# Redesigning a helical minibinder against a response regulator receiver protein, substitution by substitution

The target is the response regulator receiver protein from Leptonema, possibly a single domain of it.

Target sequence: MQAKFLICDDQKIRVQEIRQFLGANPKYTIVETFTNGREVADWVKRNPGKADVLILDIIMPVMDGYAAFFEIKQADPKLKVYFVSVENSPPLVKELAAQGAVGFSPKPLDRDKFVEKIKQIVGF

Starting minibinder, 90 residues: QPYSPVQQAFAEEYGEASGDLFRQMRNAKNLEEAYAVFRLVKKALYRTFRKYAPQMTDEEQDRVFLALFRALRRRYQAVYREIARRAAQQ

Predicted starting complex, target first:
């Protein structure tokens, strides 16, 4: 049983942090990483069904995670999108959840809380 | 539906705090500069929201904050597209 992850965050140190947290579980595979929403949205359009979970920042250059999320939902409705962002206002979190986001963790990321929520989403 | 007085006060104070920043963002020479200013506008939105949120119902908060956030995001994306268009014509 394997879970395949995408990671998208404009700060490479955040991508490395998330990769490290997920990498502690040998059943998790990081398929690809991105630094803006345009790149990840385009990748998903070309590769529907090739990943299980996208870890996505909201505020990024080129294309933000909010815009990328809506494009991604149309390209691969089964891809689970989990937001990790400093943008944690209750209205925004509620909106993303209503639009089908599977979870949200604020930055700075708490490793144990993040990993536990990921385990709940993927089942291991 | 029109905004309540508190929603209006929030939107007005945010507008005052961000007006010069939107001008700076629109006049940015490159994407890095535009993005740096966008982050400052975003900070102004969140700071102002925190000030007024206790005086608003959840429904009032949701309606006004999301409207302003969506508008900010659209203005940044328009600036991004214009910078990209100019670069492609060089």
């Amino acid at each position: 049983m394997q879970a395949k992850f995408l990671i998208c965050d404009d700060q490479k140190i955040r991508v490395q942090e998330i990769r490290q947290f997920l990498g502690a579980n040998p059943k998790y595979t990081i398929v690809e990483t991105f630094t803006n929403g345009r790149e990840v949205a385009d990748w998903v359009k070309r590769n529907p069904g090739k990943a299980d979970v996208l870890i996505l920042d909201i505020i990024m250059p080129v294309m933000d995670g909010y815009a990328a999320f809506f494009e991604i939902k149309q390209a691969d409705p089964k891809l689970k999108v989990y937001f990790v962002s400093v943008e944690n206002s209750p209205p925004l979190v509620k909106e993303l959840a209503a639009q089908g986001a599977v979870g949200f963790s604020p930055k700075p990321l708490d490793r144990d809380k993040f990993v536990e929520k990921i385990k709940q989403i993927v089942g291991f | 539906q029109p905004y309540s007085p508190v929603q209006q006060a929030f939107a007005e104070e945010y507008g005052e705090a961000s007006g010069d920043l939107f001008r700076q963002m629109r006049n940015a020479k490159n994407l890095e500069e535009a993005y740096a200013v966008f982050r400052l506008v975003k900070k102004a939105l969140y700071r102002t929201f925190r000030k007024y949120a206790p005086q608003m119902t959840d429904e009032e908060q949701d309606r006004v904050f999301l409207a302003l956030f969506r508008a900010l995001r659209r203005r940044y994306q328009a600036v991004y597209r214009e910078i990209a268009r100019r670069a492609a014509q060089q």

Structures and outcomes alike are computed: every change in binding below is a prediction, not a measurement.

## Round 1: L to D at position 66

The first substitution is L to D at position 66, in the binder's helix 3, with the starting design as parent. Predicted affinity falls, and the parent stays. In the parent, L66 rests against P91 and E95, both on a helix of the target. The model finds no reliable placement for the variant, so D66 has no contacts that can be read. A likely reason is charge: aspartate gives up the greasy surface that suited P91 and brings a negative group towards E95, which is also negative.

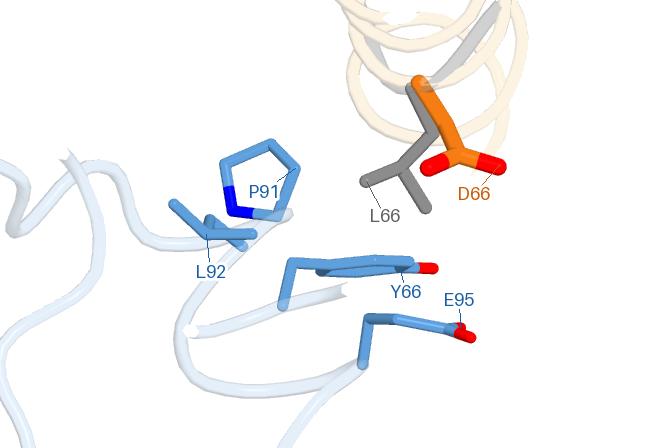
L66D, with the variant laid onto the earlier design's pose: old side chain gray, new one orange, and the target's Y66, P91, L92 and E95 blue. Throughout, dashed lines are the polar contacts of just the one model drawn; only those that persist from model to model count as bonds in the text.

## Round 2: Q to Y at position 61

Next comes Q to Y at position 61, also in helix 3, on the same parent. The modelled interface deteriorates, and the substitution is not kept. Q61 has only a slight contact with the target's P91, so little was there to lose. The tyrosine variant has no dependable pose, and the contacts do not explain the drop. One possibility is that the larger ring does not fit easily at this edge of the interface.

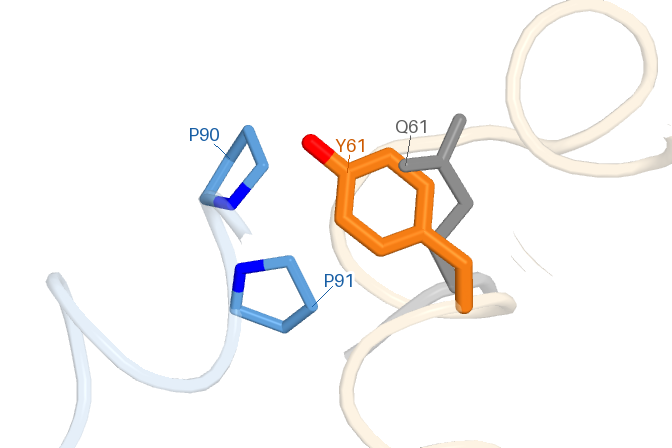
Q61Y, with the target's P90 and P91.

## Round 3: D to N at position 62

One position along helix 3, D becomes N at position 62. Predicted affinity falls again, and the starting design remains the parent. D62 forms a salt bridge with the target's K94. Asparagine is close to aspartate in size but carries no charge, so it cannot make that pairing. Losing the charge is the simplest explanation, although the variant's own pose is too uncertain to show what N62 does instead.

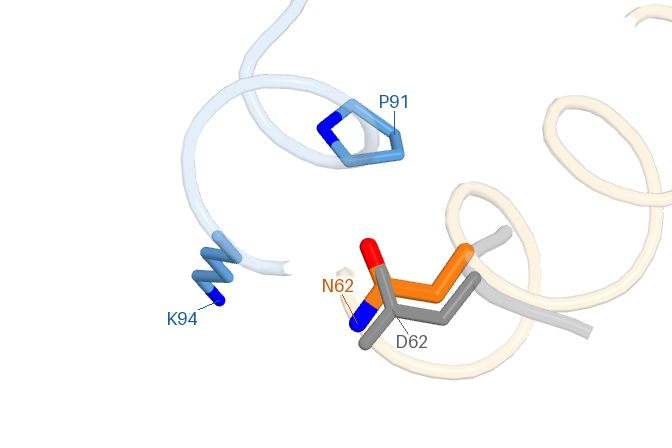
D62N, with the target's P91 and K94.

## Round 4: R to S at position 73

This round replaces R with S at position 73, further along helix 3. The modelled interface improves, and the variant becomes the new parent. R73 had lain against D64 and Y66 of the target and formed a salt bridge with D64. S73 keeps a hydrogen bond to D64 in place of the salt bridge. Nearby, the binder's R70 gains a hydrogen bond to the target's Y66 and lies against it, while the binder's Y76 now reaches P61. The smaller side chain may leave room for these neighbours, which would outweigh the lost charge pairing.

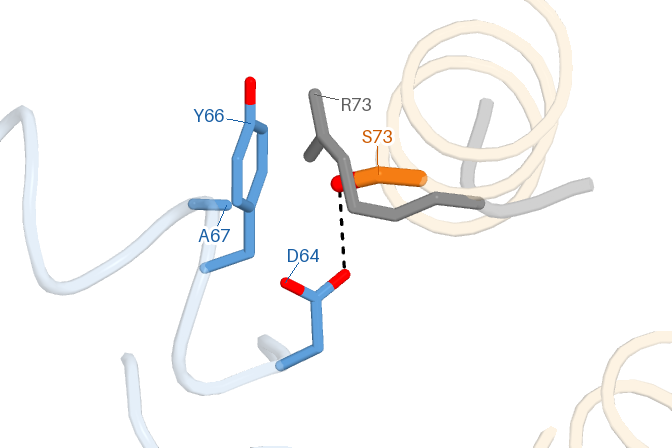
R73S, with the target's D64, Y66 and A67.

## Round 5: S to M at position 73

The same position is changed again, now from S to M. Predicted affinity drops sharply, and S73 stays in the parent. The serine's hydrogen bond to D64 is the contact at stake. Methionine is longer and nonpolar, so its side chain cannot form that bond or otherwise satisfy a charged aspartate. No trustworthy pose emerges for M73, so any new contacts are unknown.

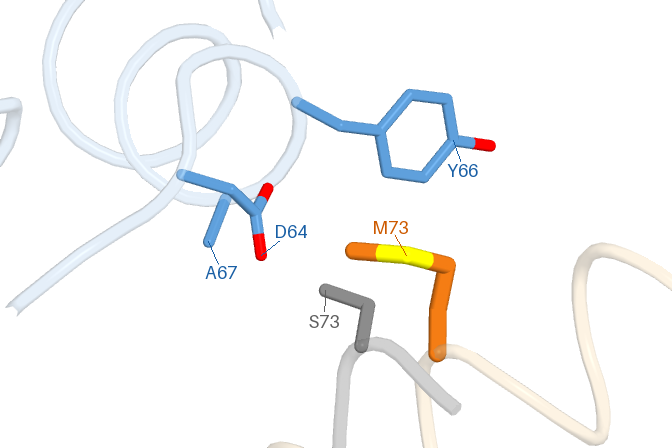
S73M, with the target's D64, Y66 and A67.

## Round 6: Y to R at position 35, L to E at position 66, F to W at position 69

Three substitutions arrive together: Y to R at position 35 in helix 2, and L to E at position 66 and F to W at position 69 in helix 3. The modelled interface deteriorates badly, and the parent is unchanged. Y35 had covered I59, M60 and P61 of the target, with hydrogen bonds to D10 and to the backbone of I59. L66 had sat against P91 and E95, and F69 against Y66 and L92. None of the three new side chains has a reliable placement. Putting charge at two positions that had rested on nonpolar surface is a plausible cause, but the round cannot divide the blame.

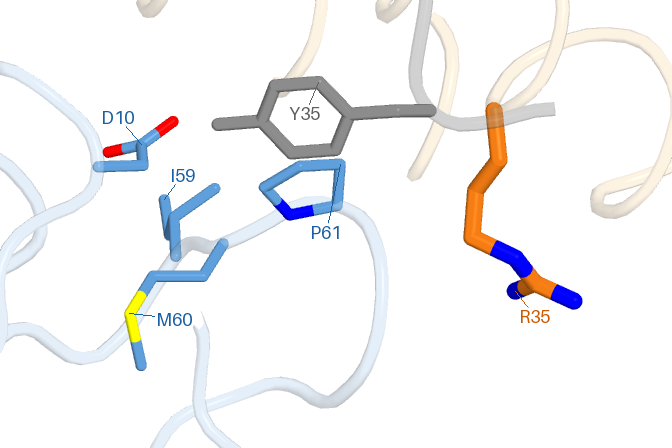
Y35R, from the triple variant, with the target's D10, I59, M60 and P61.

## Round 7: Y to F at position 46

At position 46 in helix 2, Y becomes F, which removes a single hydroxyl. Predicted affinity rises, and the variant is the new parent. Y46 had made a hydrogen bond to the target's E87 and lain against the same residue. F46 gives up the hydrogen bond but still covers E87 and now touches S89 as well. The aromatic ring seems to matter more here than the hydroxyl, perhaps because a nonpolar side chain is cheaper to bury.

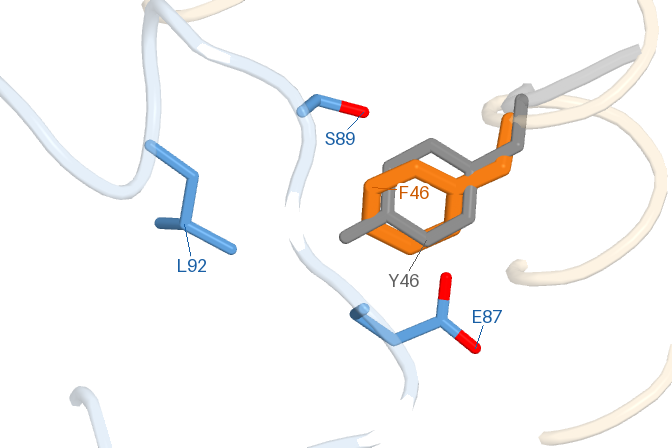
Y46F, with the target's E87, S89 and L92.

## Round 8: Y to V at position 35, D to E at position 58, F to P at position 69

Another set of three follows: Y to V at position 35 in helix 2, with D to E at position 58 and F to P at position 69 in helix 3. Predicted affinity falls steeply, and the parent stands. Y35 again stands to lose its cover over I59, M60 and P61 and its two hydrogen bonds, and F69 its contacts with Y66 and L92. D58 had only a marginal contact with the target's K94. The variant's pose is not dependable. Proline tends to disrupt a helix, which makes F69P a suspect, but valine's smaller side chain at position 35 could also contribute.

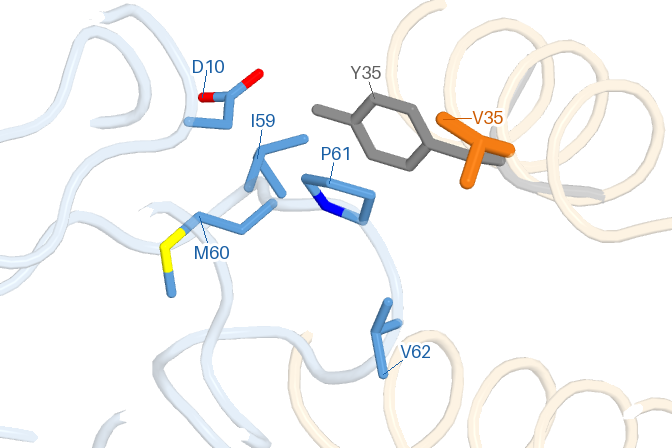
Y35V, from the triple variant laid onto the earlier design's pose, with the target's D10, I59, M60, P61 and V62.

## Round 9: S to N at position 73

Position 73 returns, this time with S to N. The modelled interface deteriorates by a wide margin, and serine is retained. Asparagine is polar and could in principle form a hydrogen bond to D64 as S73 does, yet the model gives it no confident position. Polarity alone is therefore not enough. Since asparagine is the bulkier of the two, a shortage of space is a reasonable inference.

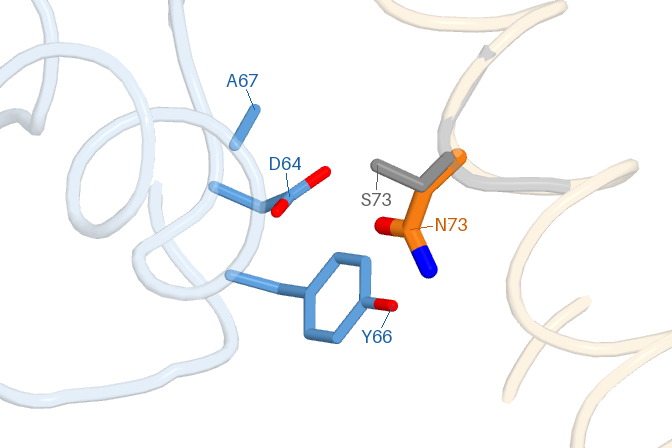
S73N, with the variant laid onto the earlier design's pose and the target's D64, Y66 and A67.

## Round 10: F to Y at position 38

In helix 2, F becomes Y at position 38, which adds a hydroxyl. The modelled interface improves, and Y38 is carried forward. F38 had rested on the target's I59. Y38 keeps that contact and adds a hydrogen bond to D64. The ring still meets the nonpolar residue while the new polar group meets the charged one, which probably explains the gain.

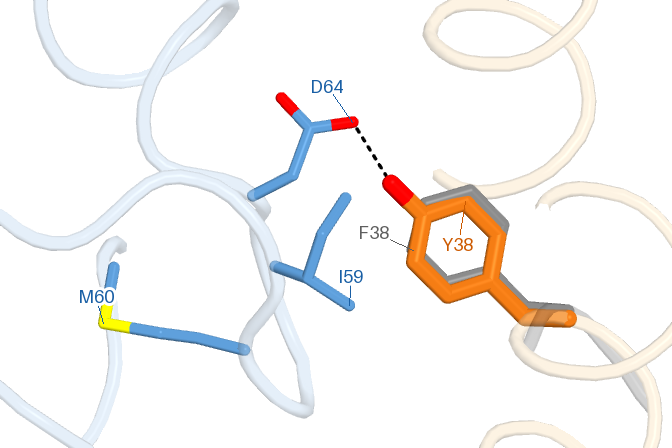
F38Y, with the target's I59, M60 and D64.

## Round 11: D to E at position 58

The substitution of D by E at position 58, in helix 3, is now tried alone. Predicted affinity is essentially unchanged, and the parent keeps D58. The aspartate only grazes K94, whereas the longer glutamate forms a salt bridge with it. The binder's Y38 also settles against D64. An extra charge pair on paper brings no clear benefit, perhaps because it is exposed to water, where such pairs are often worth little.

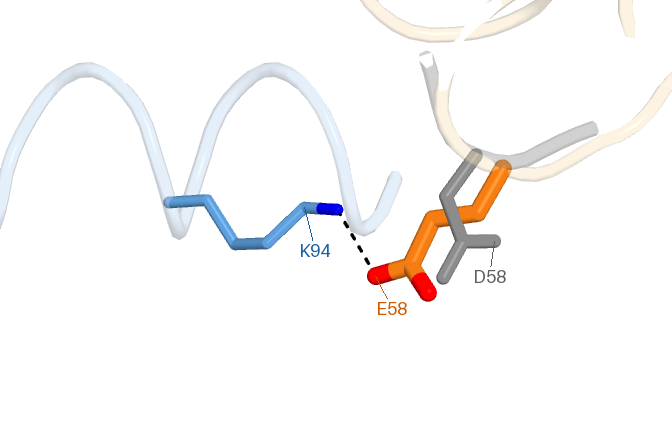
D58E, with the target's K94.

## Round 12: Y to F at position 35, K to A at position 42, K to R at position 43

Three substitutions in helix 2 are made at once: Y to F at position 35, K to A at position 42, and K to R at position 43. Predicted affinity rises by a large step, and all three enter the parent. F35 still covers I59, M60 and P61 but loses the hydrogen bonds to D10 and to the backbone of I59. A42 gives up the salt bridge that K42 had formed with E87 and keeps only a light touch on I59. R43 comes near E87, where K43 had no lasting contact. Elsewhere, Y38 rests against D64, and F46 reaches N88 and L92. Less polar burial may help, but the three changes cannot be separated.

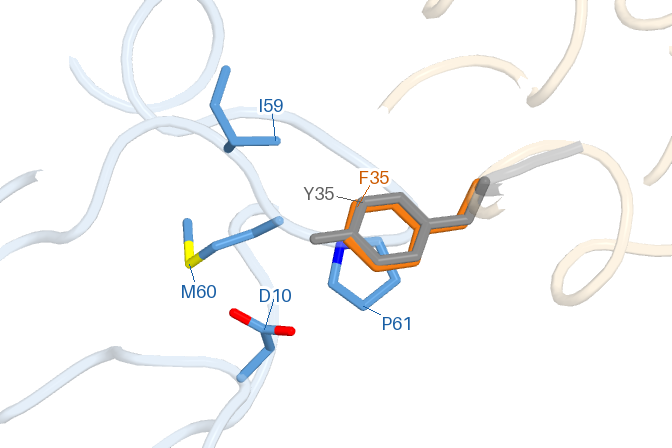
Y35F, from the triple variant, with the target's D10, I59, M60 and P61.

## Round 13: F to T at position 35

Position 35 is tested alone, with F replaced by T. The modelled interface deteriorates, and F35 remains. The phenylalanine spans I59, M60 and P61, while the threonine reaches only P61. Other contacts appear: the binder's L31 meets V62, and its R39 forms a salt bridge with D10 and a hydrogen bond to the backbone of I59. These do not make up the difference, which suggests that the broad aromatic surface is hard to replace.

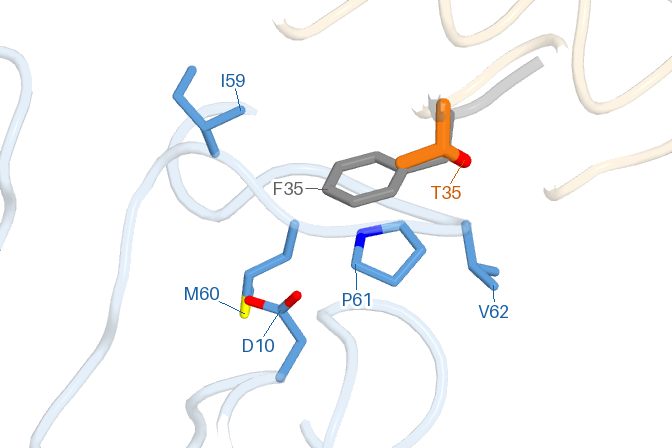
F35T, with the target's D10, I59, M60, P61 and V62.

## Round 14: E to A at position 59

Now E gives way to A at position 59, in helix 3. Predicted affinity stays about level, and the parent is kept. Neither side chain has a lasting contact with the target, so a flat result is what the model would be expected to give.

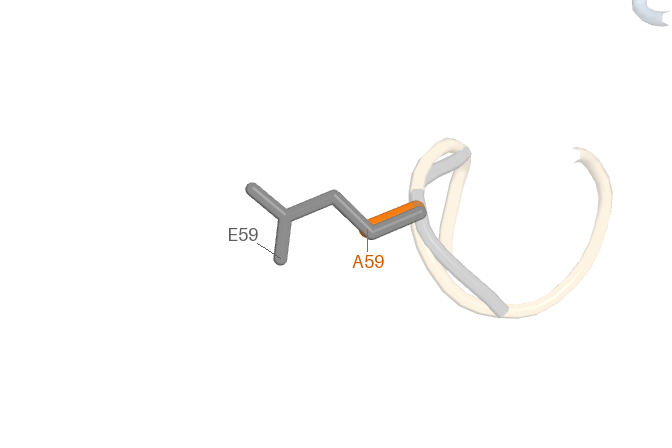
E59A, with no target residue close enough to be drawn.

## Round 15: S to K at position 73

Lysine is the next side chain at position 73, replacing S. Predicted affinity falls sharply, and S73 holds its place. K73 makes only faint contact with D64 and Y66, despite a positive charge that could attract D64. Around it, Y38 loses both its hydrogen bond to D64 and its packing there, and F46 lets go of N88. New contacts form as F35 meets D10, R39 pairs with D10, and F69 reaches I59, but they do not compensate. The long side chain probably disturbs its neighbours more than its charge helps.

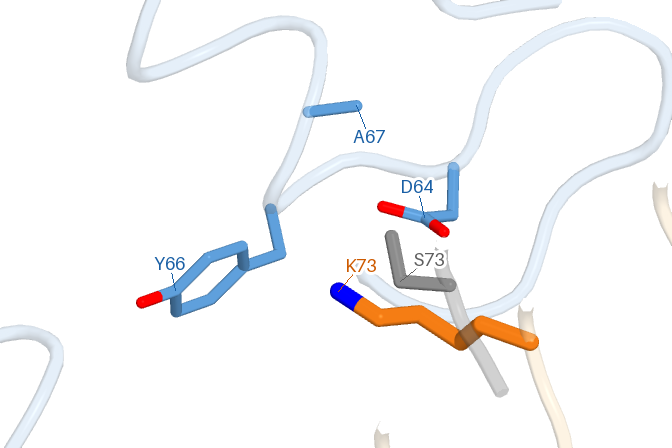
S73K, with the target's D64, Y66 and A67.

## Round 16: Y to H at position 80

Near the end of the helix 3 contacts, Y becomes H at position 80. The modelled interface neither gains nor loses noticeably, and Y80 stays. Tyrosine lies against R38 and V62 of the target; histidine, a smaller ring, keeps only V62. The contact with R38 appears to contribute little.

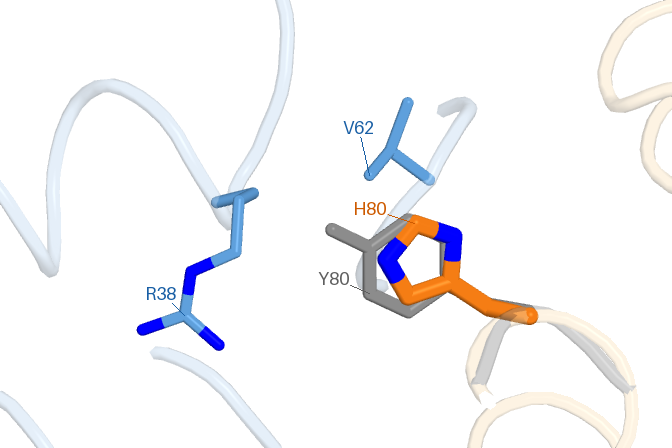
Y80H, with the target's R38 and V62.

## Round 17: D to E at position 58

D to E at position 58 is repeated, now on the newer parent. Predicted affinity again holds steady, and D58 is retained. As before, glutamate turns a marginal contact with K94 into a salt bridge. The same flat result in a second background strengthens the view that this pairing adds little.

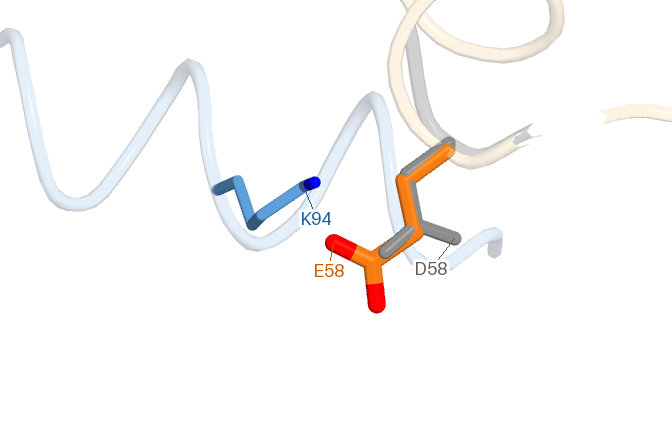
D58E on the newer parent, with the target's K94.

## Round 18: Y to H at position 52

The substitution here is Y to H at position 52, in helix 2. No meaningful change is predicted, and the parent is left as it was. Neither tyrosine nor histidine has a steady contact with the target, which fits the result.

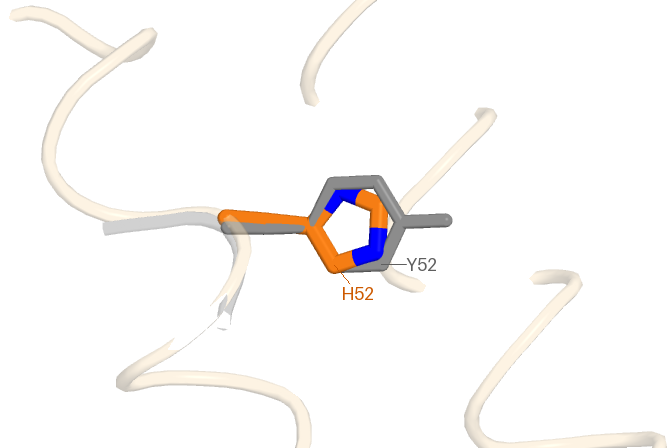
Y52H, with no target residue close enough to be drawn.

## The final design

The best design is the parent that came out of round 12. It differs from the start by Y35F, F38Y, K42A, K43R, Y46F and R73S, and its predicted affinity is far better than the starting design's.

Final sequence: QPYSPVQQAFAEEYGEASGDLFRQMRNAKNLEEAFAVYRLVARALFRTFRKYAPQMTDEEQDRVFLALFRALSRRYQAVYREIARRAAQQ

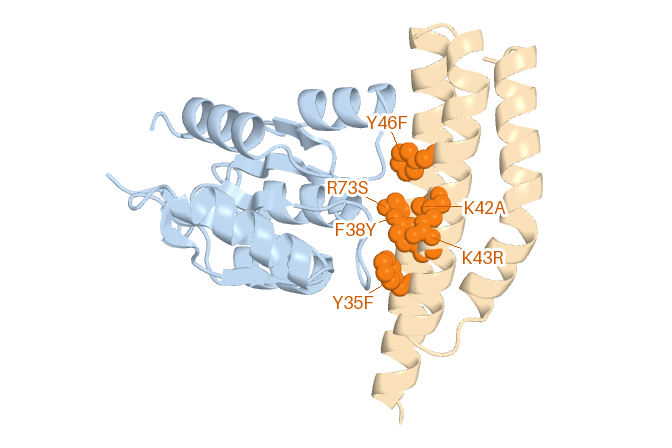
The whole final complex, with the target pale blue, the binder pale orange, and the side chains that differ from the start shown as orange spheres.

## What this target wants from a binder

The predictions favor an aromatic stripe along helix 2. Position 35 needs a broad, nonpolar ring over the target's I59, M60 and P61. Threonine alone is worse there, while arginine and valine failed only in company with other changes. Phenylalanine arrived with two other substitutions, so its advantage over tyrosine is unproven. Position 46 favors phenylalanine, which lies along E87, N88, S89 and L92. Position 38 favors tyrosine, whose ring meets I59 and whose hydroxyl suits D64.

On helix 3, position 73 is the most exacting. Serine, small and able to hydrogen bond with D64, is predicted to beat arginine, methionine, asparagine and lysine. Neither charge nor polarity rescues a larger side chain there. Position 66 favors leucine against P91 and E95, and an acidic residue is best avoided: aspartate is worse alone, and glutamate was part of a failed set. Position 62 favors a negative charge facing K94. F69 covers Y66 and L92, but it was changed only within sets, so its own importance remains uncertain.

More polar contacts do not reliably mean stronger predicted binding. Gaining a salt bridge at position 58 changes nothing, and losing a hydrogen bond at position 46 comes with a gain. Positions 52 and 59, which lack steady contacts, tolerate the single changes tried, as does position 80 at the edge. Position 61 is a caution: its contact is slight, yet tyrosine there is predicted to hurt. The best-supported approach is to keep the aromatic and nonpolar surface, place polar groups where D64 and K94 can use them, and leave the space around position 73 uncrowded.